The starting design is a 77-residue minibinder that lays two helices against the tellurite resistance protein TerB from Sphingobacteriaceae, covering a loop of the target and the helix that follows it. All structures and effects described here come from computation rather than from experiment.

Target sequence: MQQLSHTLAKVKRLIEERQETQALSTIQEVLGEYFGTNITDLLETPANVFIQQFKREDLKPEELGLLADFLDVLGTVTDDARDRRVIWEKVILLYDTLEREHKIISFAHIARKSAILAQLDSES

Starting binder sequence: SKEKQALIDALKEGYEPTRKEFLKLVDELAKLGVQIQKSKDKKEKAKLQAQYDKIKVKVDILLAGDKKFQAFIKGIQ

Here is the predicted structure of the unmutated complex.
């Protein structure tokens, strides 16, 4: 858990330093090694199937939050608007799940959801 | 325990007005962000940026407060 939080911070720094290839490689590694998925599966899996998959895997709420955060960052470095929408819709679904089913209210998640929705609306 | 959970629930309910204020501020911030992105007038963009920055200060204060609140809730559990 603490290791994933440090890895997320590293990914954010890599993006700030314009090292997006290294950031993407790190995100793919985390998705595969910790969450058992990959970018291709994320893009091809419908949102309703995606969320049920992670509910069944007994992930702790903190792990779901970190998954959402990694997918958010992935969306920020995804150039294809169609792919970005697919990824970011899953982020919103994870944040909504944390709030509704786990009773976790995070101002950071609220802020990201608002920014994501505004960006997606501007791209439609 | 049931008494700890009742305390946590009461604290979260008391925090609800702050959550609603935060939501309103970040919605406004997100709309300003899009307006700045779309603006083609340098003076208009600067005016929008000033409004954005003013709201961002409040948002950052509330984010820091939420971090402390969540840590407090976790410590009760």
């Amino acid at each position: 858990m603490q290791q994933l939080s440090h890895t997320l911070a590293k990914v954010k720094r890599l993006i700030e330093e314009r090292q997006e290839t290294q950031a993407l490689s790190t995100i793919q590694e985390v998705l595969g090694e910790y969450f058992g998925t990959n970018i291709t599966d994320l893009l091809e899996t419908p949102a309703n199937v995606f969320i049920q998959q992670f509910k069944r895997e007994d992930l702790k709420p903190e792990e779901l939050g970190l998954l959402a955060d990694f997918l958010d960052v992935l969306g920020t470095v995804t150039d294809d608007a169609r792919d970005r929408r697919v990824i970011w819709e899953k982020v919103i679904l994870l944040y909504d799940t944390l709030e509704r089913e786990h009773k976790i209210i995070s101002f950071a998640h609220i802020a990201r959801k608002s920014a994501i929705l505004a960006q997606l609306d501007s791209e439609s | 325990s049931k008494e700890k959970q009742a305390l946590i629930d009461a604290l979260k309910e008391g925090y609800e007005p702050t959550r609603k204020e935060f939501l309103k501020l970040v919605d406004e911030l997100a709309k300003l962000g899009v307006q700045i992105q779309k603006s083609k007038d340098k003076k208009e963009k600067a005016k929008l940026q000033a409004q954005y920055d003013k709201i961002k200060v409040k948002v950052d204060i509330l984010l820091a407060g939420d971090k402390k609140f969540q840590a407090f809730i976790k410590g009760i559990q």

The interface centers on the target's Phe107, which is surrounded by Tyr15, Thr18, Arg19 and Phe22 from the binder's first helix and Leu62, Leu63 and Asp66 from its second. Binder Asp66 and Gln70 hydrogen-bond to the target backbone at Phe107 and Ile105, respectively. Further along, binder residues Leu23, Val26, Ala30 and Val34 follow the target helix from Ile110 to Ser122, and binder Asp27 hydrogen-bonds to target Ser114. Each variant is compared with the baseline, the best design up to that point.

The first variant changes valine 26 to alanine and glutamine 37 to lysine, and the modelled interface improves. Valine rests against target Ile110, Ala111 and Ser114, whereas alanine only brushes them. Position 37 grazes target Gln119 both before and after. A smaller residue at 26 may let the helices settle together more comfortably, although the two effects cannot be separated. Both substitutions enter the baseline.

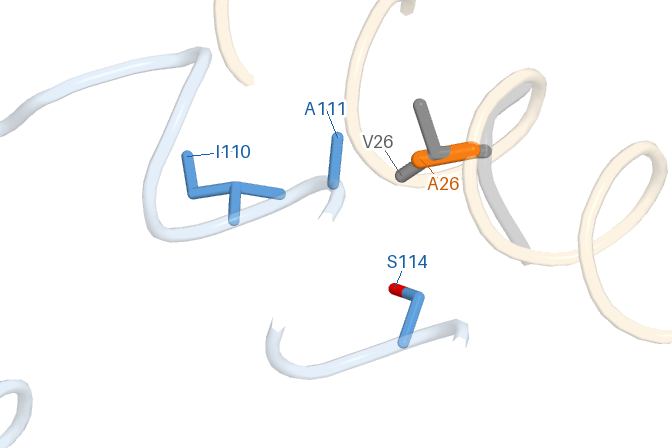
Valine 26 to alanine beside target Ile110, Ala111 and Ser114, with the old side chain gray, the new one orange and target residues blue. These views use one predicted model apiece and draw its polar contacts as dashes; the text follows the consensus of the predictions, so the two can differ.

With lysine 12 to leucine and leucine 23 to lysine, the design is predicted to bind more tightly. Position 12 gives up a hydrogen bond to the backbone of target Lys103 and finds no lasting replacement. Binder Lys23 lies against target Ile110 as leucine did, which the hydrocarbon stem of lysine allows. These contacts do not explain the gain. Both substitutions are carried forward.

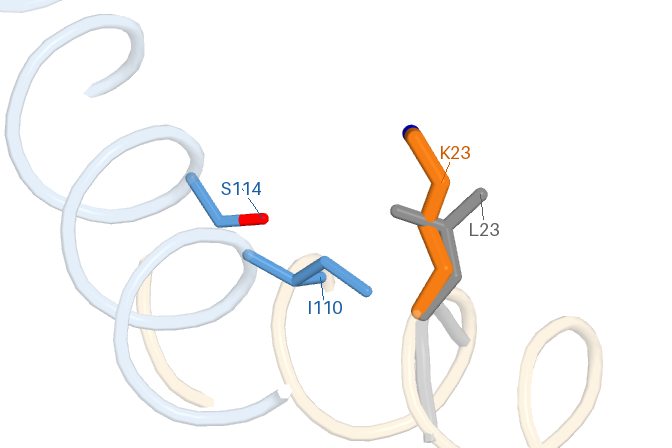
Leucine 23 to lysine, with target Ile110 and Ser114.

Changing arginine 19 to threonine and leucine 62 to threonine is computed to be strongly unfavorable. In the baseline, Arg19 lies across target Ile105 and Phe107, and Leu62 meets Phe107 from the other binder helix. The variant cannot be placed reliably on the target. Threonine is plausibly too short to maintain the enclosure around the ring, and the pair is discarded.

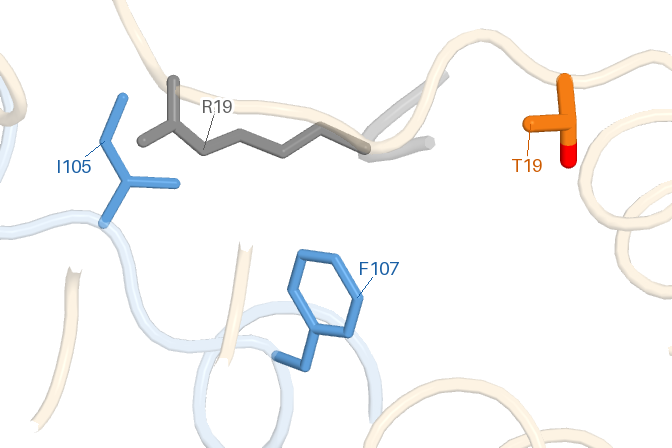
Arginine 19 to threonine, laid onto the baseline pose near target Ile105 and Phe107.

A variant carrying lysine 37 to alanine and aspartate 66 to tyrosine is predicted to bind worse. Alanine loses a marginal contact with target Gln119. Tyrosine spreads over target Ile105, Ser106 and Phe107, but hydrogen-bonds to the backbone of Ile105 instead of Phe107. The broader contact may be a poor exchange for the original bond. The baseline stands.

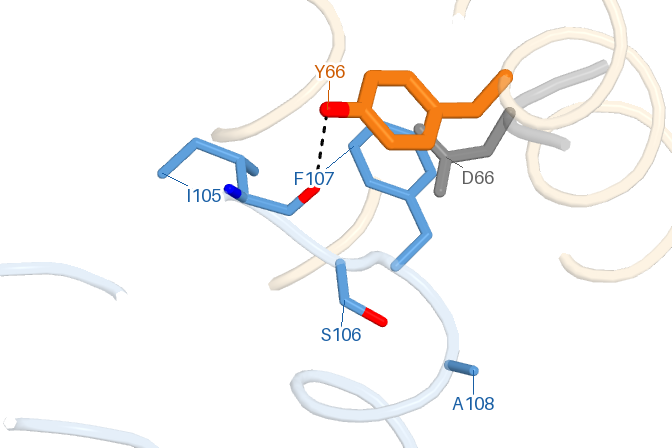
Aspartate 66 to tyrosine, with target Ile105, Ser106, Phe107 and Ala108.

Alanine 30 to glycine, together with leucine 62 to tyrosine, leaves predicted binding about the same. Without its methyl group, position 30 goes from resting on target Ser114 and Ala115 to skimming them and Ala118. Binder Tyr62 maintains the contact with target Phe107, suggesting that another large side chain can serve there, though a gain and a loss could be cancelling. Neither substitution is adopted.

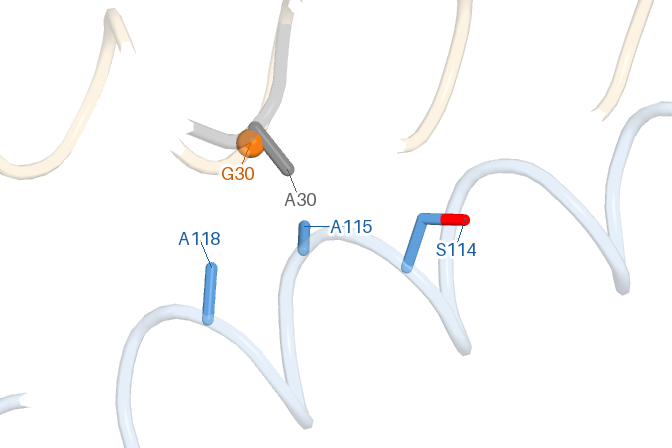
Alanine 30 to glycine, opposite target Ser114, Ala115 and Ala118.

When arginine 19 to lysine is paired with phenylalanine 22 to tyrosine, the modelled interface deteriorates. Lysine forms a salt bridge with target Glu99 and touches Phe107 and Ile110, but leaves Ile105. Tyrosine retains the ring's contacts with target Phe107, Ile110 and Ala111 and adds a hydrogen bond to the Phe107 backbone. Binder Lys38 also gains a bond to the backbone of target Ser122. These polar contacts may not repay the cost of shedding water, and the variant is set aside.

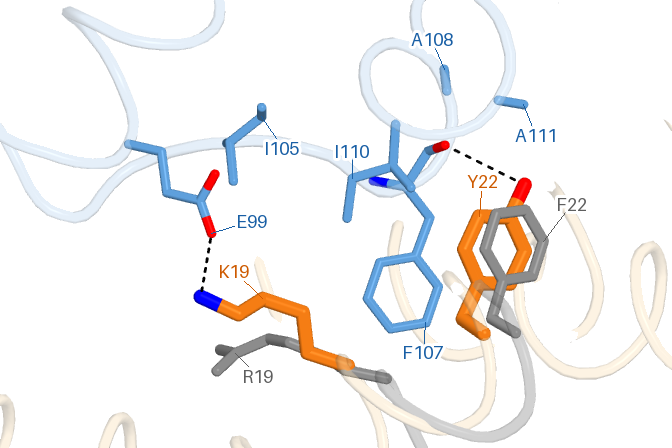
Phenylalanine 22 to tyrosine and arginine 19 to lysine, among target Glu99, Ile105, Phe107 and Ile110.

The combination of alanine 30 to leucine and leucine 62 to proline is predicted to bind far more weakly. No dependable binding geometry emerges. Leucine may be too large where alanine fits against target Ser114 and Ala115, while proline is likely to distort the binder's second helix where it meets target Phe107. Either could account for the result, and neither is kept.

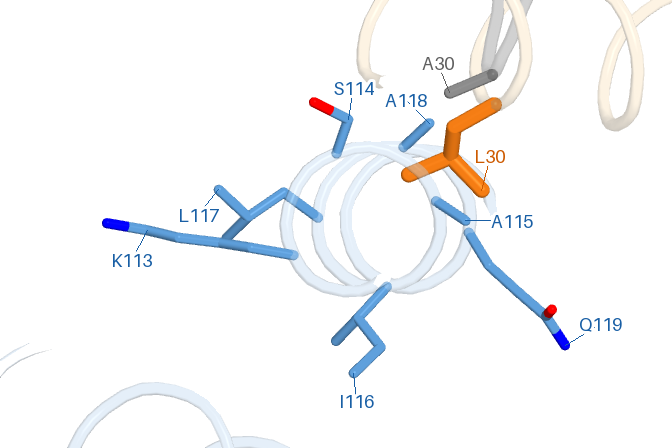
Alanine 30 to leucine, superimposed on the baseline pose along target Lys113 through Gln119.

With arginine 19 to glutamate and leucine 62 to lysine, the modelled interface deteriorates sharply. Both original residues border target Phe107, and the variant's position is too uncertain to assign new contacts. Glutamate reverses a charge in the vicinity of target Glu99, and lysine brings a charge to a nonpolar contact, so both are plausible liabilities. The baseline is unchanged.

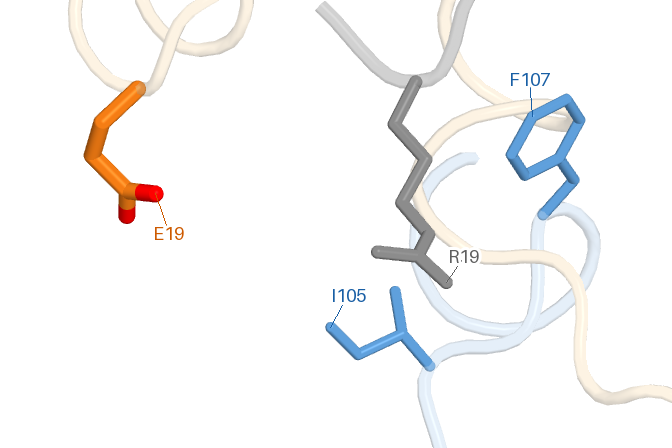
Arginine 19 to glutamate, placed on the baseline pose beside target Ile105 and Phe107.

Substituting arginine 19 to leucine and valine 34 to tryptophan gives a design predicted to bind much worse. Leucine still touches target Ile105 but no longer reaches Phe107. Tryptophan contacts target Gln119 and Ser122, where valine sat on Ala118 and Ser122. New links from binder Lys23 to target Glu99 (a salt bridge) and binder Lys38 to target Ser122 (a hydrogen bond) do not compensate. Reduced cover for the aromatic ring or excess bulk at 34 may be responsible, and both substitutions are dropped.

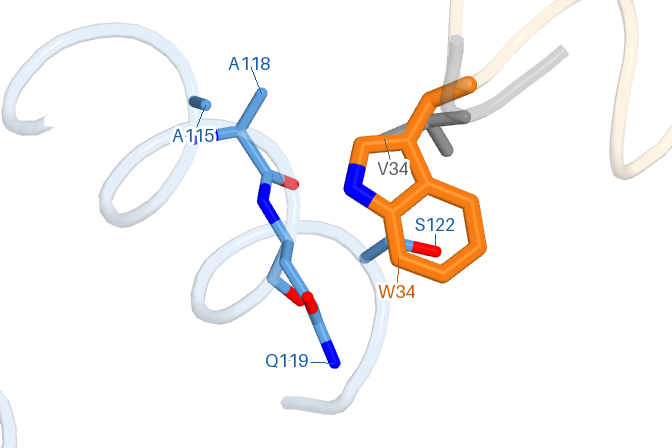
Valine 34 to tryptophan, with target Ala115, Ala118, Gln119 and Ser122.

Alanine 26 to glycine with alanine 30 to glycine is computed to be highly unfavorable. The baseline alanines contact target Ala111, Ser114 and Ala115, and the variant has no trustworthy placement. Since Gly30 was tolerated alongside Tyr62, the cause may be the loss of the methyl group at 26, or the flexibility of glycines on successive turns of a helix. Both alanines stay.

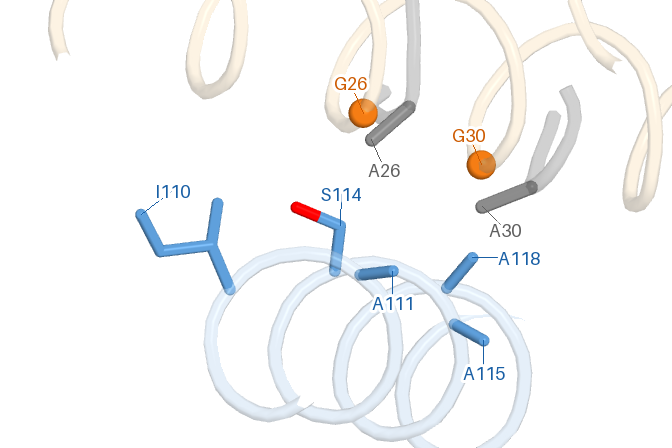
Alanines 26 and 30 to glycine, laid onto the baseline pose against target Ala111, Ser114 and Ala115.

The variant with phenylalanine 22 to tyrosine and aspartate 66 to tryptophan is predicted to bind more weakly. Tyrosine keeps the same neighbors, while tryptophan leans on target Ile105 and Phe107 without the backbone hydrogen bond. Binder Arg19 gains a salt bridge to target Glu99, but binder Thr18 and Leu62 lose target Phe107, and binder Leu63 loses target Ala108. The bulky indole may be wedging the pocket open. The variant is not retained.

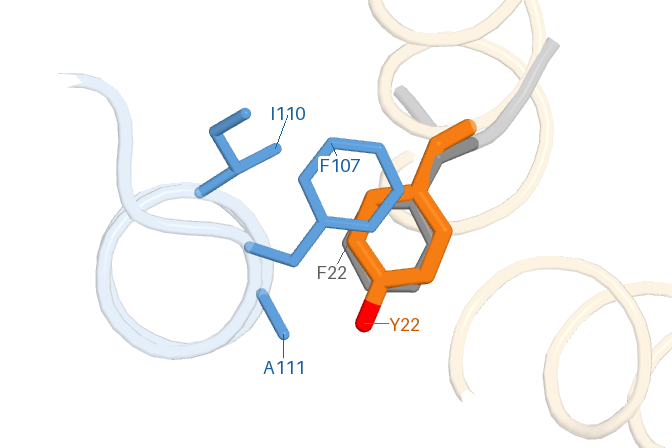
Phenylalanine 22 to tyrosine, with target Phe107, Ile110 and Ala111.

On changing lysine 38 to tyrosine and aspartate 66 to leucine, the modelled interface deteriorates greatly. Position 38 trades a glancing contact with target Ser122 for a hydrogen bond to Gln119. Leucine touches target Phe107, but its side chain cannot bond to the backbone. Binder Tyr15, Thr18 and Arg19 all lose contact with that residue, with Arg19 pairing with target Glu99. Leucine is close to aspartate in shape, which suggests that polarity matters at 66. The baseline holds.

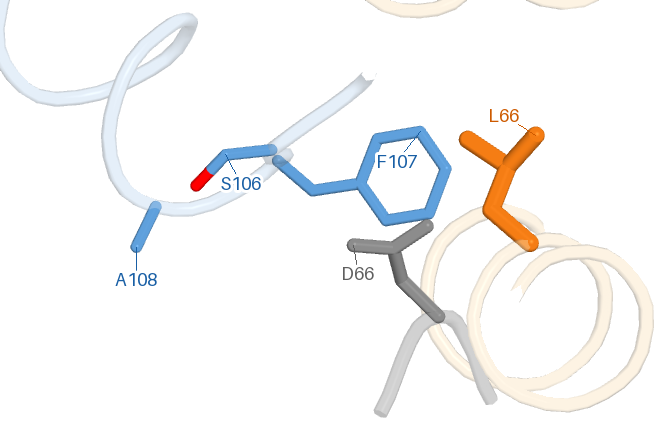
Aspartate 66 to leucine, next to target Ser106, Phe107 and Ala108.

Pairing phenylalanine 22 to tyrosine with lysine 23 to valine is computed to be unfavorable. Tyrosine hydrogen-bonds to the backbone of target Phe107 but loses Ala111, and binder Leu63 parts from target Ala108. Valine preserves the contact with target Ile110, although its branched side chain is less suited to a helix. The added hydroxyl may disturb the local fit, and neither substitution is carried forward.

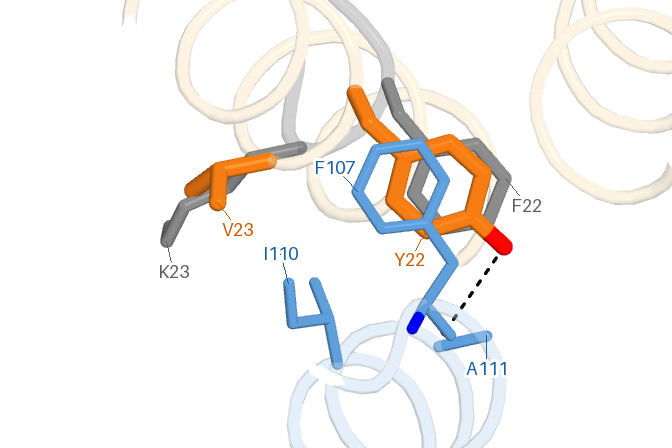
Phenylalanine 22 to tyrosine and lysine 23 to valine, near target Phe107, Ile110 and Ala111.

Phenylalanine 22 to tyrosine, combined with lysine 37 to arginine, is predicted to bind worse. Tyrosine keeps the ring's contacts and bonds to the backbone of target Phe107, while arginine turns a faint contact with target Gln119 into a hydrogen bond. The contacts alone do not explain the decline. Every variant containing Tyr22 has fallen behind, however, which points to a cost for burying its hydroxyl. The baseline is retained.

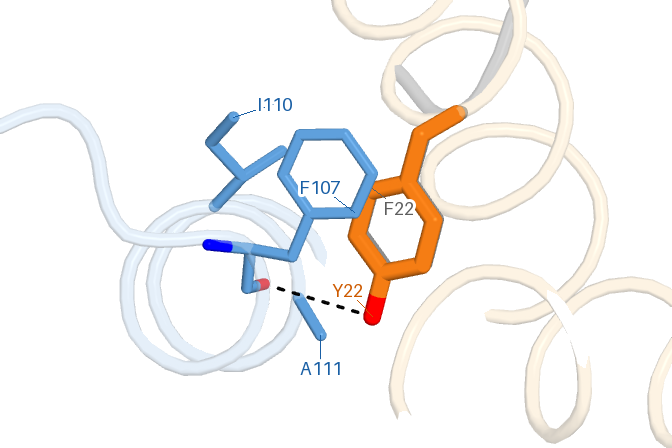
Phenylalanine 22 to tyrosine, facing target Phe107, Ile110 and Ala111.

With leucine 12 to lysine and aspartate 66 to asparagine, the design is predicted to bind better. The restored Lys12 regains its bond to the backbone of target Lys103 and rests on Ile105. Asparagine hydrogen-bonds to the target backbone at both Ile105 and Phe107 and lies against Ser106 and Phe107. Its amide can donate as well as accept a hydrogen bond, which probably suits this loop better than a carboxylate does. Binder Tyr15 also gains contact with target Ile105, and binder Gln70 with target Ser106. The credit cannot be divided, and both substitutions join the baseline.

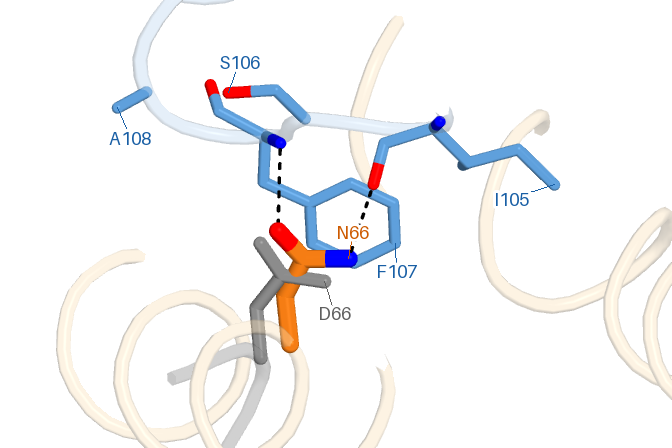
Aspartate 66 to asparagine, with target Ile105, Ser106, Phe107 and Ala108.

Changing threonine 18 to isoleucine and phenylalanine 22 to methionine is computed to be very unfavorable. Both baseline residues touch target Phe107, and Phe22 also reaches target Ile110 and Ala111. The variant yields no convincing bound arrangement. Flexible methionine may be a poor replacement for a flat ring, or isoleucine may crowd the pocket. Both substitutions are discarded.

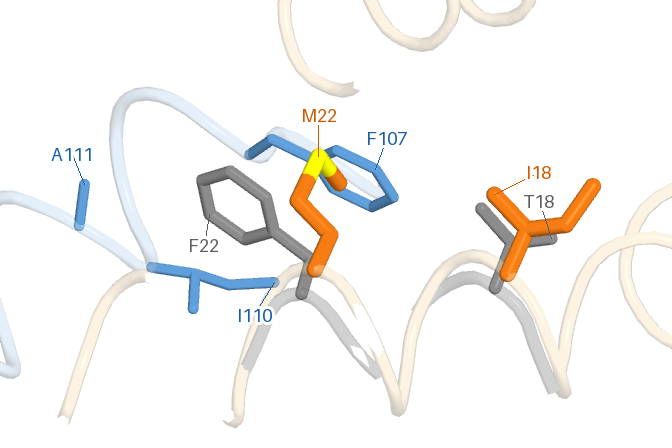
Phenylalanine 22 to methionine and threonine 18 to isoleucine, overlaid on the baseline pose with target Phe107, Ile110 and Ala111.

When tyrosine 15 to histidine accompanies glutamine 70 to leucine, the modelled interface deteriorates. Histidine holds on to target Phe107 but loses Ile105, while leucine contacts target Ser106 as glutamine did. The smaller, more polar ring may cover the loop less well, though a cost at 70 cannot be excluded. Neither substitution is adopted.

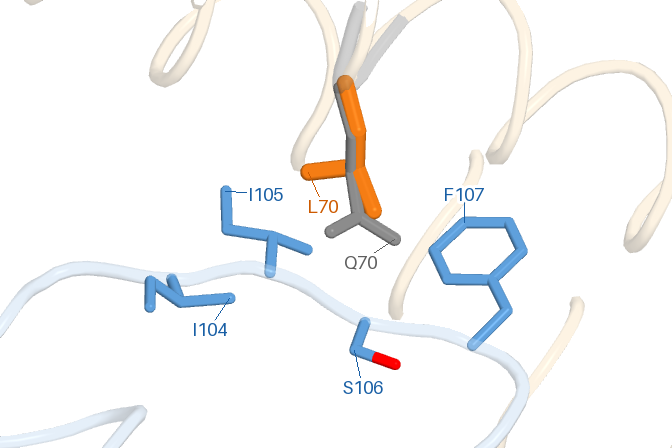
Glutamine 70 to leucine, beside target Ile104, Ile105, Ser106 and Phe107.

The best design overall is the baseline established by leucine 12 to lysine and aspartate 66 to asparagine. It differs from the start by Lys23, Ala26, Lys37 and Asn66, and it is predicted to bind far better. In its confidently modelled interface, binder Lys37 hydrogen-bonds to target Gln119, and binder Lys74 forms a salt bridge with target Glu62.

Final binder sequence: SKEKQALIDALKEGYEPTRKEFKKLADELAKLGVQIKKSKDKKEKAKLQAQYDKIKVKVDILLAGNKKFQAFIKGIQ

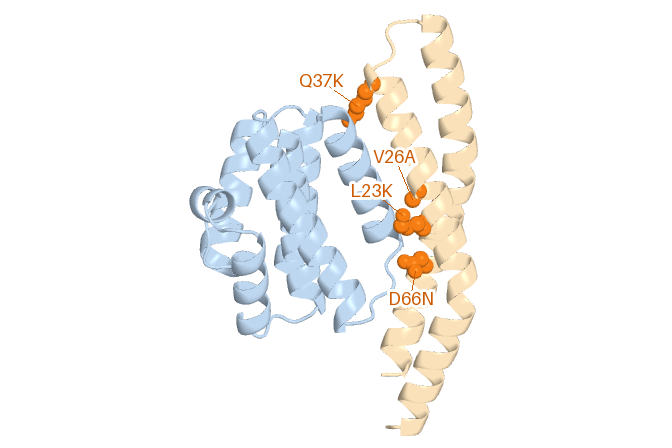
The whole final complex, with the target pale blue, the binder pale orange and side chains that differ from the start as orange spheres.

For this target, the predictions favor a binder that encloses Phe107 and satisfies the backbone of the adjoining loop, although the preferences at single positions are inferred from paired substitutions. On the binder, the enclosure comes from aromatic Tyr15 and Phe22, compact Thr18, the long side chain of Arg19, and Leu62 and Leu63, with tyrosine apparently tolerated at 62. The target backbone is best served by a small polar residue at binder position 66, preferably asparagine, accompanied by Lys12. Along the target helix, the predictions favor alanine at binder positions 26 and 30 and a modest side chain such as valine at 34, flanked by Lys23, Asp27 and Lys37. They disfavor tyrosine or methionine at 22, replacement of Arg19, aromatic or nonpolar residues at 66, threonine, lysine or proline at 62, bulk at 30 or 34, and glycines at both 26 and 30. Extra hydrogen bonds and salt bridges at the rim are not expected to make up for a looser fit around the target's Phe107.